The target is the J domain of the co-chaperone HscB from Buchnera aphidicola subsp. Acyrthosiphon pisum.

Target sequence: NYFTLFDLPRKFNIDKKLLSQNFYKLQLKFHPDLFINDSESKKKIILEKSIQINKGYKTLKNFLNRAIYFLCL

Starting minibinder, 80 residues: DLRREARREYRELRRELLRVRFPEIRRRFMELLGDVAATYLDPDSDDNPTDEVYIAVFRLMRRMLRRRVREARRAAEASQ

Computed backbone of the complex, before any changes:
């Protein structure tokens, strides 16, 4: 889930600074440009991971969407 | 007054939630309701949503609660 993705406790009230820091670290690690010379199958996996990271950040950053996500877990 | 409306939505949701006969649903929604309400009263919170956003959250939670209860009721009836 997104809490484990960003190494956060599973709690509604999150440390948004820590969320941003961990998001930045994940972006640097999984940026598609780092894998331009890898196989097409690996590039697809990395792209899917990058999309997951961005979607997770947008979800947890937003108060309303975070509440929705929390209740769906 | 939006702040008064937000407080009313909170109270109505809490009242409805206390009547829920499915313990896991009640526990999860009560936990979230408590956490959301705590940010409303905490000037040091990292989140600072408007009263309008609080109203939207409470109304959405109420809609989701009703859906979850209907689903749980149907599942319980199917297990007879």
């Amino acid at each position: 889930n997104y809490f484990t993705l960003f190494d956060l406790p599973r709690k509604f009230n999150i440390d948004k600074k820590l969320l941003s820091q961990n998001f930045y670290k994940l972006q640097l690690k999984f940026h598609p440009d780092l894998f331009i010379n890898d196989s097409e199958s690996k590039k697809k996996i990395i792209l899917e991971k990058s999309i997951q990271i961005n979607k997770g950040y947008k979800t947890l950053k937003n108060f309303l969407n975070r509440a929705i996500y929390f209740l769906c877990l | 007054d939006l702040r008064r409306e937000a407080r009313r939505e909170y109270r109505e949701l809490r009242r409805e939630l206390l009547r829920v006969r499915f313990p896991e649903i009640r526990r999860r929604f009560m936990e979230l309701l408590g956490d959301v309400a705590a940010t409303y009263l905490d000037p040091d919170s990292d989140d600072n949503p408007t009263d309008e956003v609080y109203i939207a959250v409470f109304r959405l939670m109420r809609r989701m609660l009703r859906r979850r209860v209907r689903e749980a009721r149907r599942a319980a009836e199917a297990s007879q």

The site comprises a helical stretch of the target bearing Phe63, Leu64, Arg66, Ala67, Ile68, Phe70 and Leu71, together with helical Lys16 and the loop residues Phe12, Asn13 and Leu73. The binder meets it with helices 2 and 3 and the loop between them. All complexes here are modelled, and the binding outcomes are predicted from them rather than measured. Each design is compared with its parent, the best design up to that point.

## Design 1: A56L

Predicted binding is essentially unchanged by A56L, in helix 3. The alanine only grazes target Leu64, and leucine finds no lasting contact, while binder Leu32 loses touch with target Ala67. The extra bulk appears to add nothing, and the starting design remains the parent.

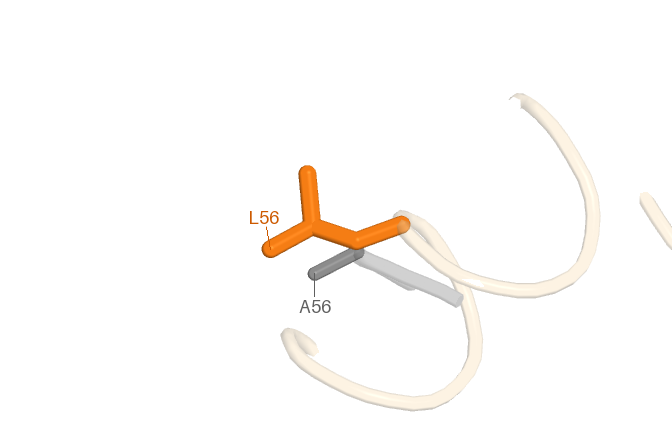
A56L is shown with the old side chain gray and the new one orange; target residues, blue in other close-ups, are too distant to be drawn. These views use one predicted model apiece and draw its polar contacts as dashes; a bond that most other predictions lack is treated as absent in the text.

## Design 2: D35T/T39F

The helix 2 pair D35T/T39F comes out far behind in the prediction. In the parent, Asp35 rests against target Phe12 and hydrogen-bonds through its backbone to target Asn13, while Thr39 meets target Phe63. The variant cannot be placed reliably on the target, and neither swap can be blamed separately.

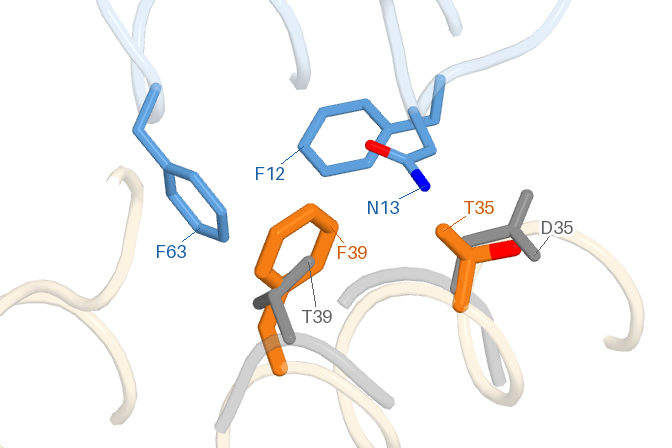
D35T/T39F is shown with target Phe12, Asn13 and Phe63.

## Design 3: D35Y

D35Y is expected to hurt binding greatly. No dependable model shows what replaces the aspartate's contacts with target Phe12 and Asn13. An aromatic ring may be too large to sit beside this target loop.

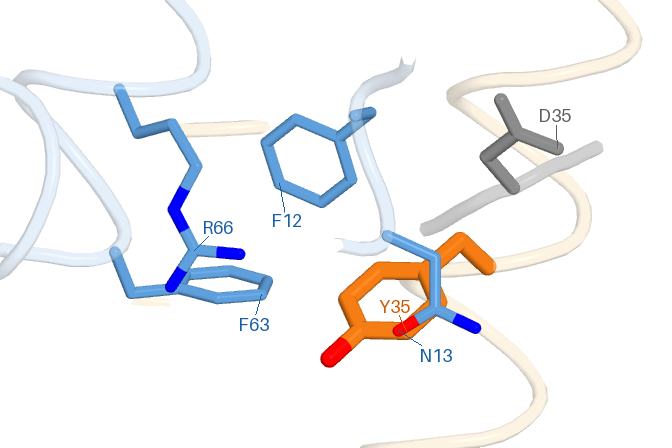
D35Y appears beside target Phe12, Asn13, Phe63 and Arg66.

## Design 4: T39I

With T39I, predicted binding is improved. Threonine touches only Phe63 on the target, whereas isoleucine also reaches Phe12 and Asn13. Isoleucine keeps the branched shape but has no hydroxyl, which probably suits these aromatic neighbours and offsets the lost backbone hydrogen bond between binder Asp35 and target Asn13. The swap is carried forward.

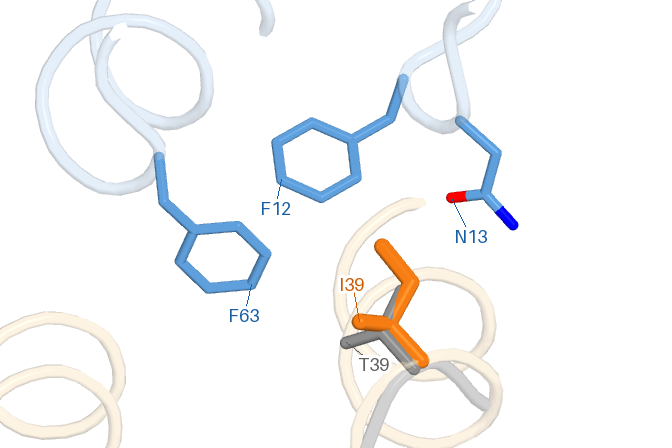
Target Phe12, Asn13 and Phe63 are drawn around T39I.

## Design 5: D47L

The loop swap D47L sharply reduces predicted binding. Binder Asp47 forms salt bridges with target Lys16 and Arg66 and lies against target Phe63. Leucine cannot pair with either positive charge, a likely reason why the variant has no convincing placement.

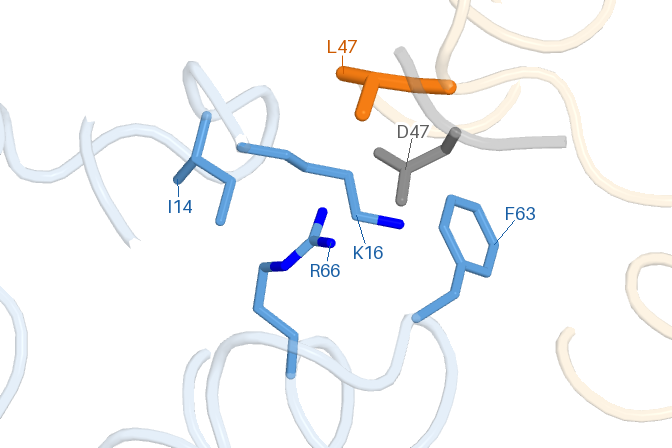
D47L is shown with target Ile14, Lys16, Phe63 and Arg66.

## Design 6: L32Y

L32Y, in helix 2, comes out behind in the prediction. Leucine contacts target Phe12, Ala67, Phe70 and Leu71, and tyrosine keeps only the last two. Helix 3 gains some contacts, but binder Arg28 loses its hydrogen bonds to the target backbone, suggesting that the ring shifts the fit.

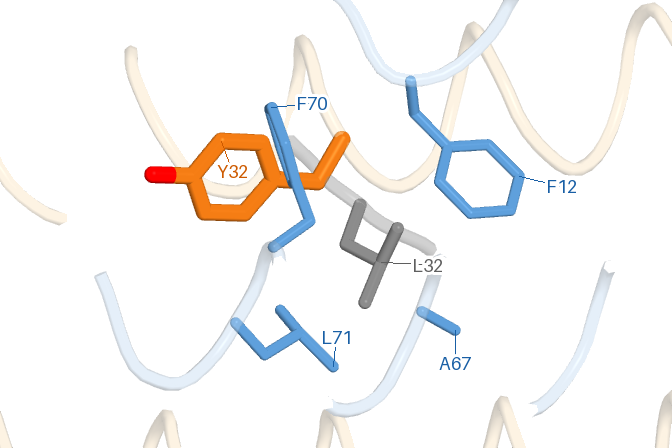
L32Y appears among target Phe12, Ala67, Phe70 and Leu71.

## Design 7: I39W

Predicted binding is greatly reduced by I39W. Isoleucine nestles among target Phe12, Asn13 and Phe63, but with tryptophan the arrangement of the complex is uncertain. The position seems to reward a nonpolar side chain only within a size limit.

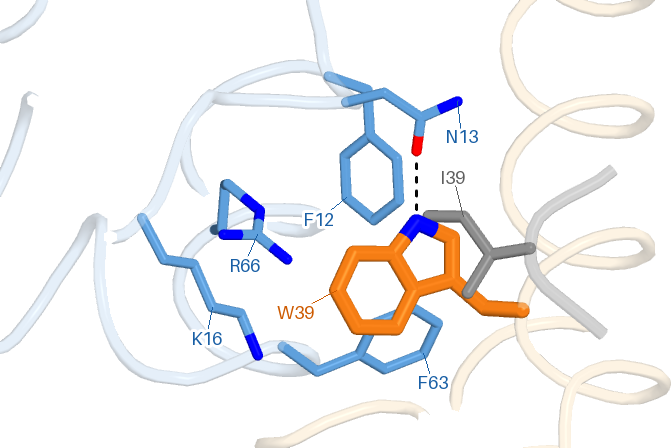
I39W is drawn with target Phe12, Asn13, Lys16, Phe63 and Arg66.

## Design 8: Y54F/S79A

Together, the helix 3 swaps Y54F/S79A are expected to hurt. Either ring at position 54 touches target Phe63, and neither residue at 79 engages the target. In the binder loop, Asp47 takes over from Asp46 in leaning on target Lys16 and leaves target Phe63. These shifts do not clearly explain the loss or assign it to one swap.

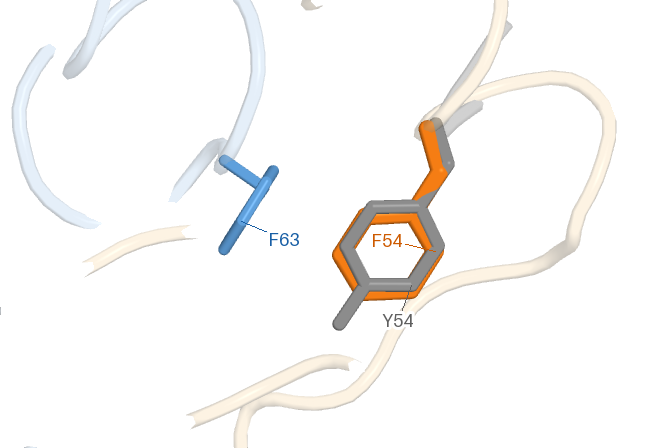
Y54F is shown beside target Phe63.

## Design 9: V36R

V36R, in helix 2, falls far behind the parent in the prediction. Valine lies against target Phe12 and Phe63, and the arginine variant yields no trustworthy complex. A long, charged side chain is probably hard to bury against these rings.

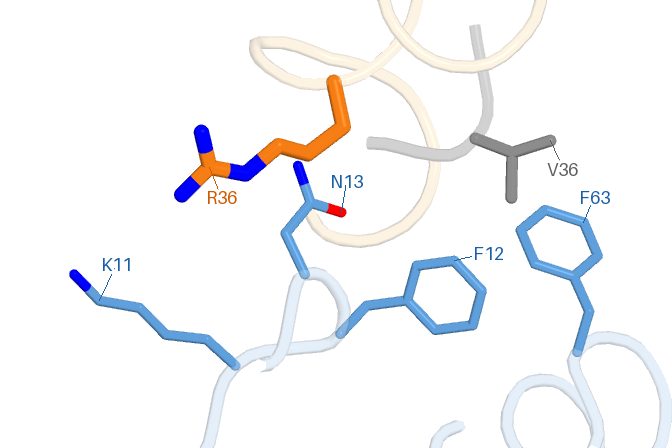
V36R is laid onto the parent's pose, with target Lys11, Phe12, Asn13 and Phe63.

## Design 10: L32W

A large reduction in predicted binding follows L32W. Tryptophan keeps all of leucine's partners, and some contacts appear elsewhere. However, binder Arg28 loses hydrogen bonds to the backbone of target Phe70 and Leu71, and binder Val36 parts from target Phe63. Accommodating the ring may come at its neighbours' expense.

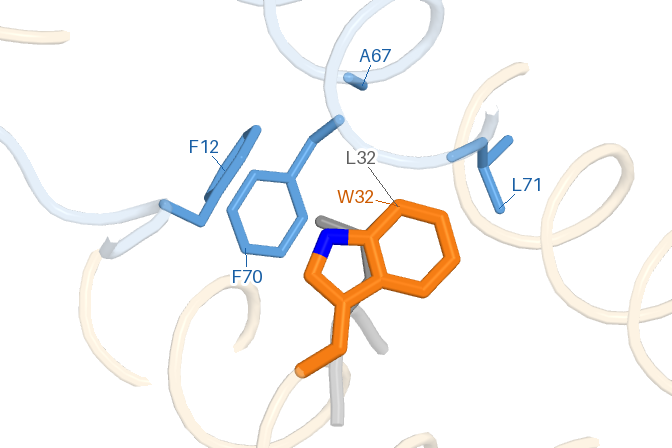
Target Phe12, Ala67, Phe70 and Leu71 are drawn around L32W.

## Design 11: R28F

R28F, in helix 2, comes out ahead in the prediction. Arginine hydrogen-bonds to the backbone of target Phe70, Leu71 and Leu73, but sits near the like charge of target Arg10. Phenylalanine instead rests against target Phe70.

Elsewhere, binder Leu60 and Met61 gain target Leu71, and binder Val57 exchanges target Leu64 for Ala67. Binder Leu32 and Val36 lose target Ala67 and Phe63, respectively. Relief of repulsion and new nonpolar contact plausibly outweigh the losses, and the parent becomes R28F/T39I.

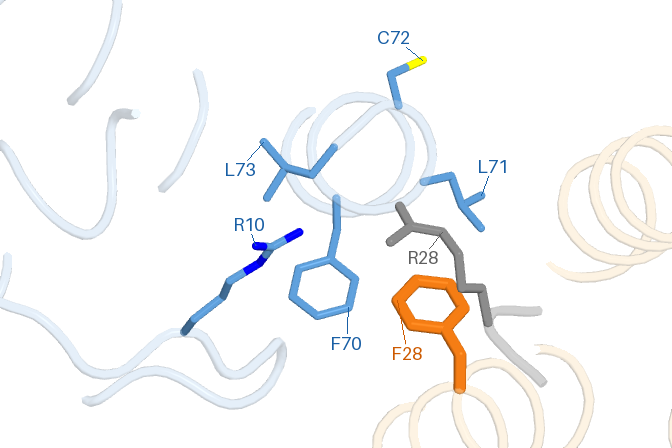
R28F is shown with target Arg10, Phe70, Leu71, Cys72 and Leu73.

## Design 12: L32T/S79A

L32T/S79A leaves predicted binding about level and is not kept. Of leucine's target partners, Phe12, Phe70 and Leu71, threonine retains only Phe70, and position 79 stays out of the interface. Binder Phe29 loses target Leu71, but a new hydrogen bond from binder Asp35 to the backbone of target Asn13 may compensate.

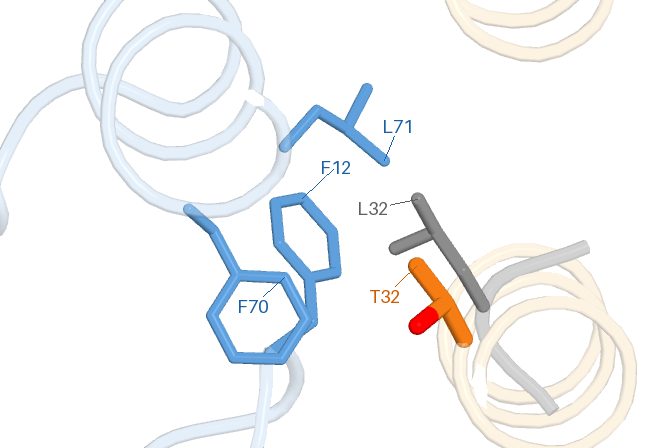
L32T appears with target Phe12, Phe70 and Leu71.

## Design 13: D47L

In the present parent, D47L is again expected to hurt severely. The salt bridges to target Lys16 and Arg66 and the contact with target Phe63 vanish, and leucine makes no stable contact of its own. The same result in two backgrounds suggests that the charge matters.

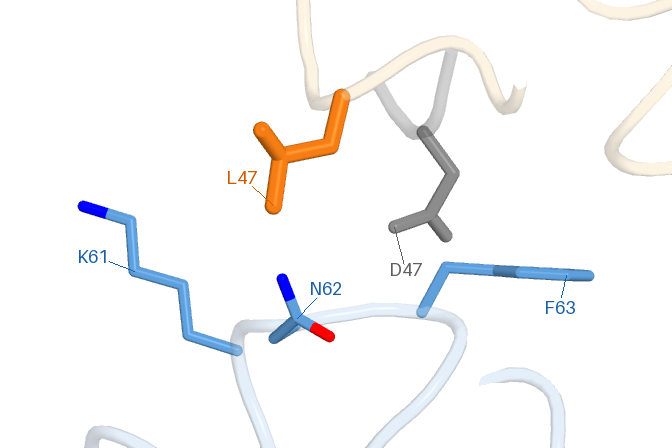
D47L is shown with the old binder laid onto the new pose, near target Lys61, Asn62 and Phe63.

## Design 14: D46E

The loop swap D46E makes little difference to predicted binding, so the parent stands. Both acids touch target Lys16. The longer glutamate adds a hydrogen bond to that residue's backbone but lies near negatively charged target Asp15, and the two effects may cancel.

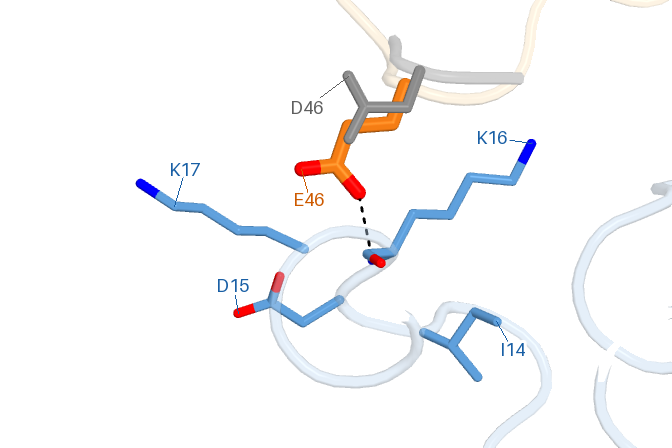
D46E is drawn beside target Ile14, Asp15, Lys16 and Lys17.

## Design 15: L32V

L32V roughly ties with the parent in the prediction and is not retained. Valine keeps target Phe12 and Phe70 but not Leu71, while binder Asp35 gains hydrogen bonds to the backbone of target Phe12 and Asn13. A smaller branched residue appears to be tolerated here.

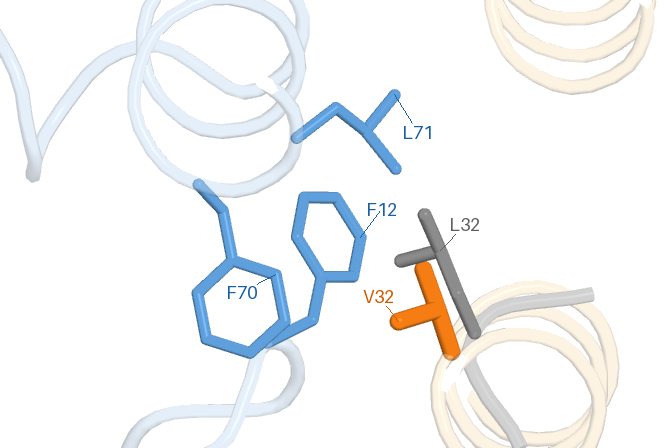
L32V is shown with target Phe12, Phe70 and Leu71.

## Design 16: V57R

With V57R, in helix 3, predicted binding is strongly reduced. Valine contacts target Phe63 and Ala67, whereas the variant cannot be positioned with any certainty. This nonpolar face probably offers neither room nor a partner for arginine.

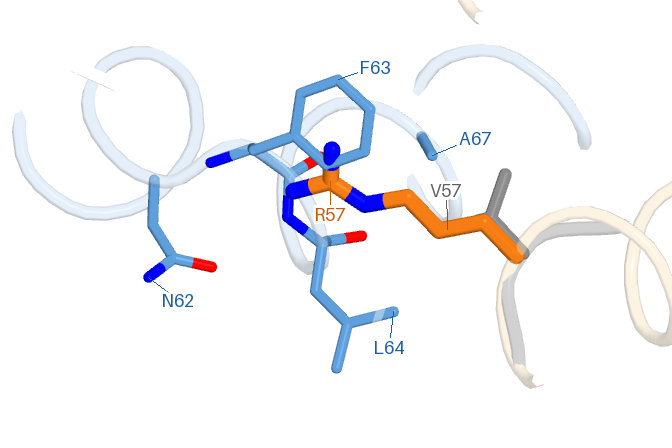
V57R is laid onto the parent's pose, with target Asn62, Phe63, Leu64 and Ala67.

## Design 17: L32Q

The prediction puts L32Q far behind. Glutamine keeps target Phe70 but loses Phe12 and Leu71, and binder Phe29 and Met64 also part from that leucine. Threonine sheds most of the same contacts without such a penalty, so glutamine's longer polar side chain may be the difficulty.

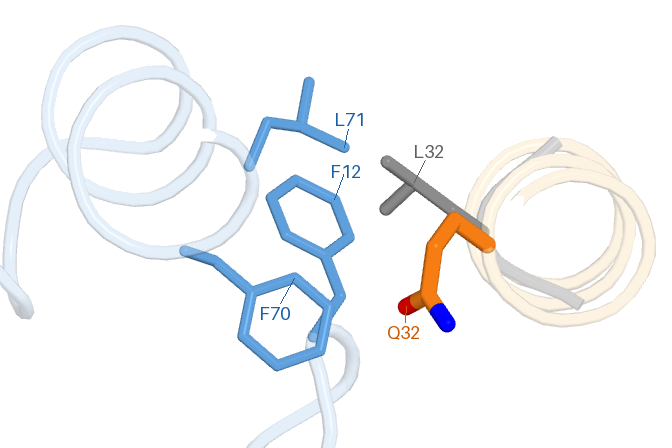
Target Phe12, Phe70 and Leu71 are drawn around L32Q.

## Design 18: V57Y

V57Y is expected to hurt considerably. Valine's fit against target Phe63 and Ala67 gives way to a poorly defined complex. Since tyrosine and arginine fare alike, size is a plausible common cause.

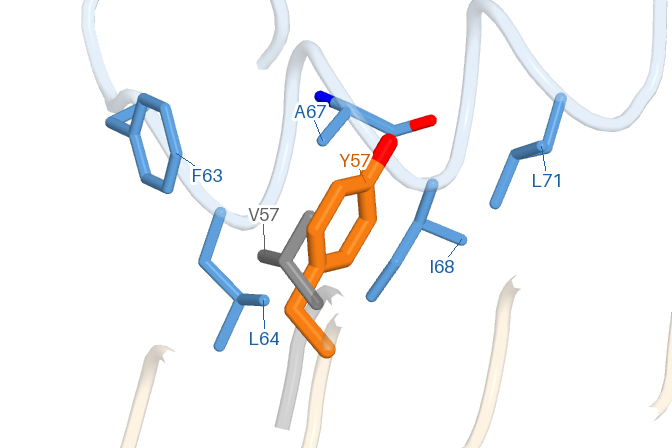
V57Y appears with target Phe63, Leu64, Ala67, Ile68 and Leu71.

## Design 19: L32T/F58L

Predicted binding is improved by L32T/F58L, and both swaps are kept. Thr32 again retains only target Phe70, and position 58, in helix 3, has no persistent target contact before or after. Binder Asp35 gains a hydrogen bond to the backbone of target Asn13, and binder Val36 regains target Phe63. Binder Asp47 leaves that ring and replaces Asp46 against target Lys16, while binder Phe29 loses target Leu71.

Because L32T/S79A is neutral in the same parent, F58L may help indirectly, but neither swap is tested alone.

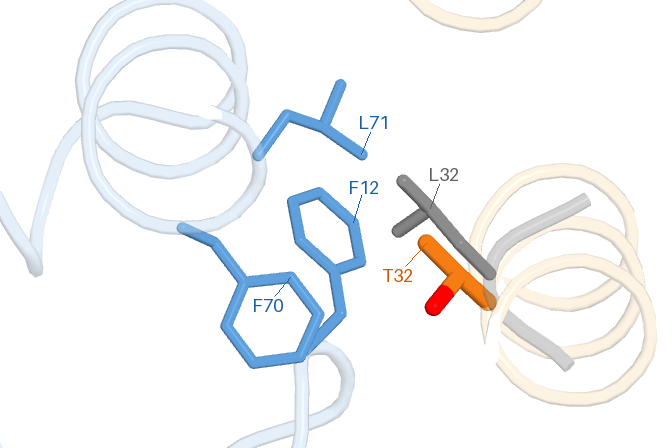
L32T is shown beside target Phe12, Phe70 and Leu71.

## The resulting binder

The best design overall is design 19, R28F/L32T/T39I/F58L, which comes out far ahead of the start in the prediction and has a confidently modelled interface.

Final sequence: DLRREARREYRELRRELLRVRFPEIRRFFMETLGDVAAIYLDPDSDDNPTDEVYIAVLRLMRRMLRRRVREARRAAEASQ

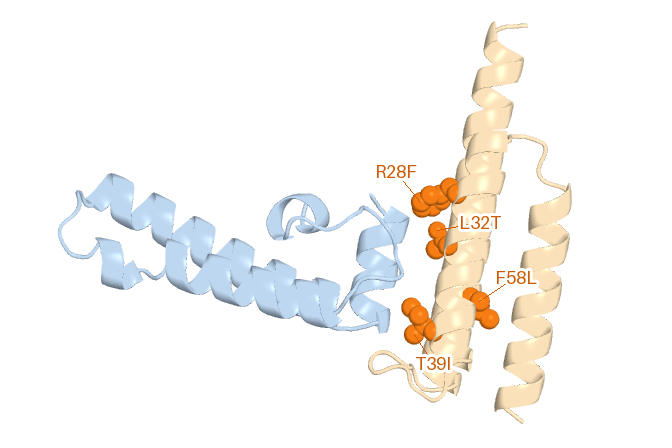
The whole final complex is shown with the target pale blue, the binder pale orange and the side chains that differ from the start as orange spheres.

The predictions favor a largely nonpolar binder face with an acidic anchor, Asp47, paired with target Lys16 and Arg66. On helix 2, they favor phenylalanine at 28 against target Phe70, and compact, branched Val36 and Ile39 against target Phe12 and Phe63, with Asp35 hydrogen-bonding to the target loop. Position 32 accepts leucine, valine or threonine. On helix 3, small Val57 fits against target Phe63, Leu64 and Ala67, while the binder's Leu60, Met61 and Met64 cover target Leu71.

The changes predicted to hurt mostly add bulk or misplace polarity: tyrosine, tryptophan or glutamine at binder position 32, tyrosine at 35 or 57, tryptophan at 39, and arginine at 36 or 57. These are best avoided, as is exchanging the charge at 47 for a nonpolar side chain.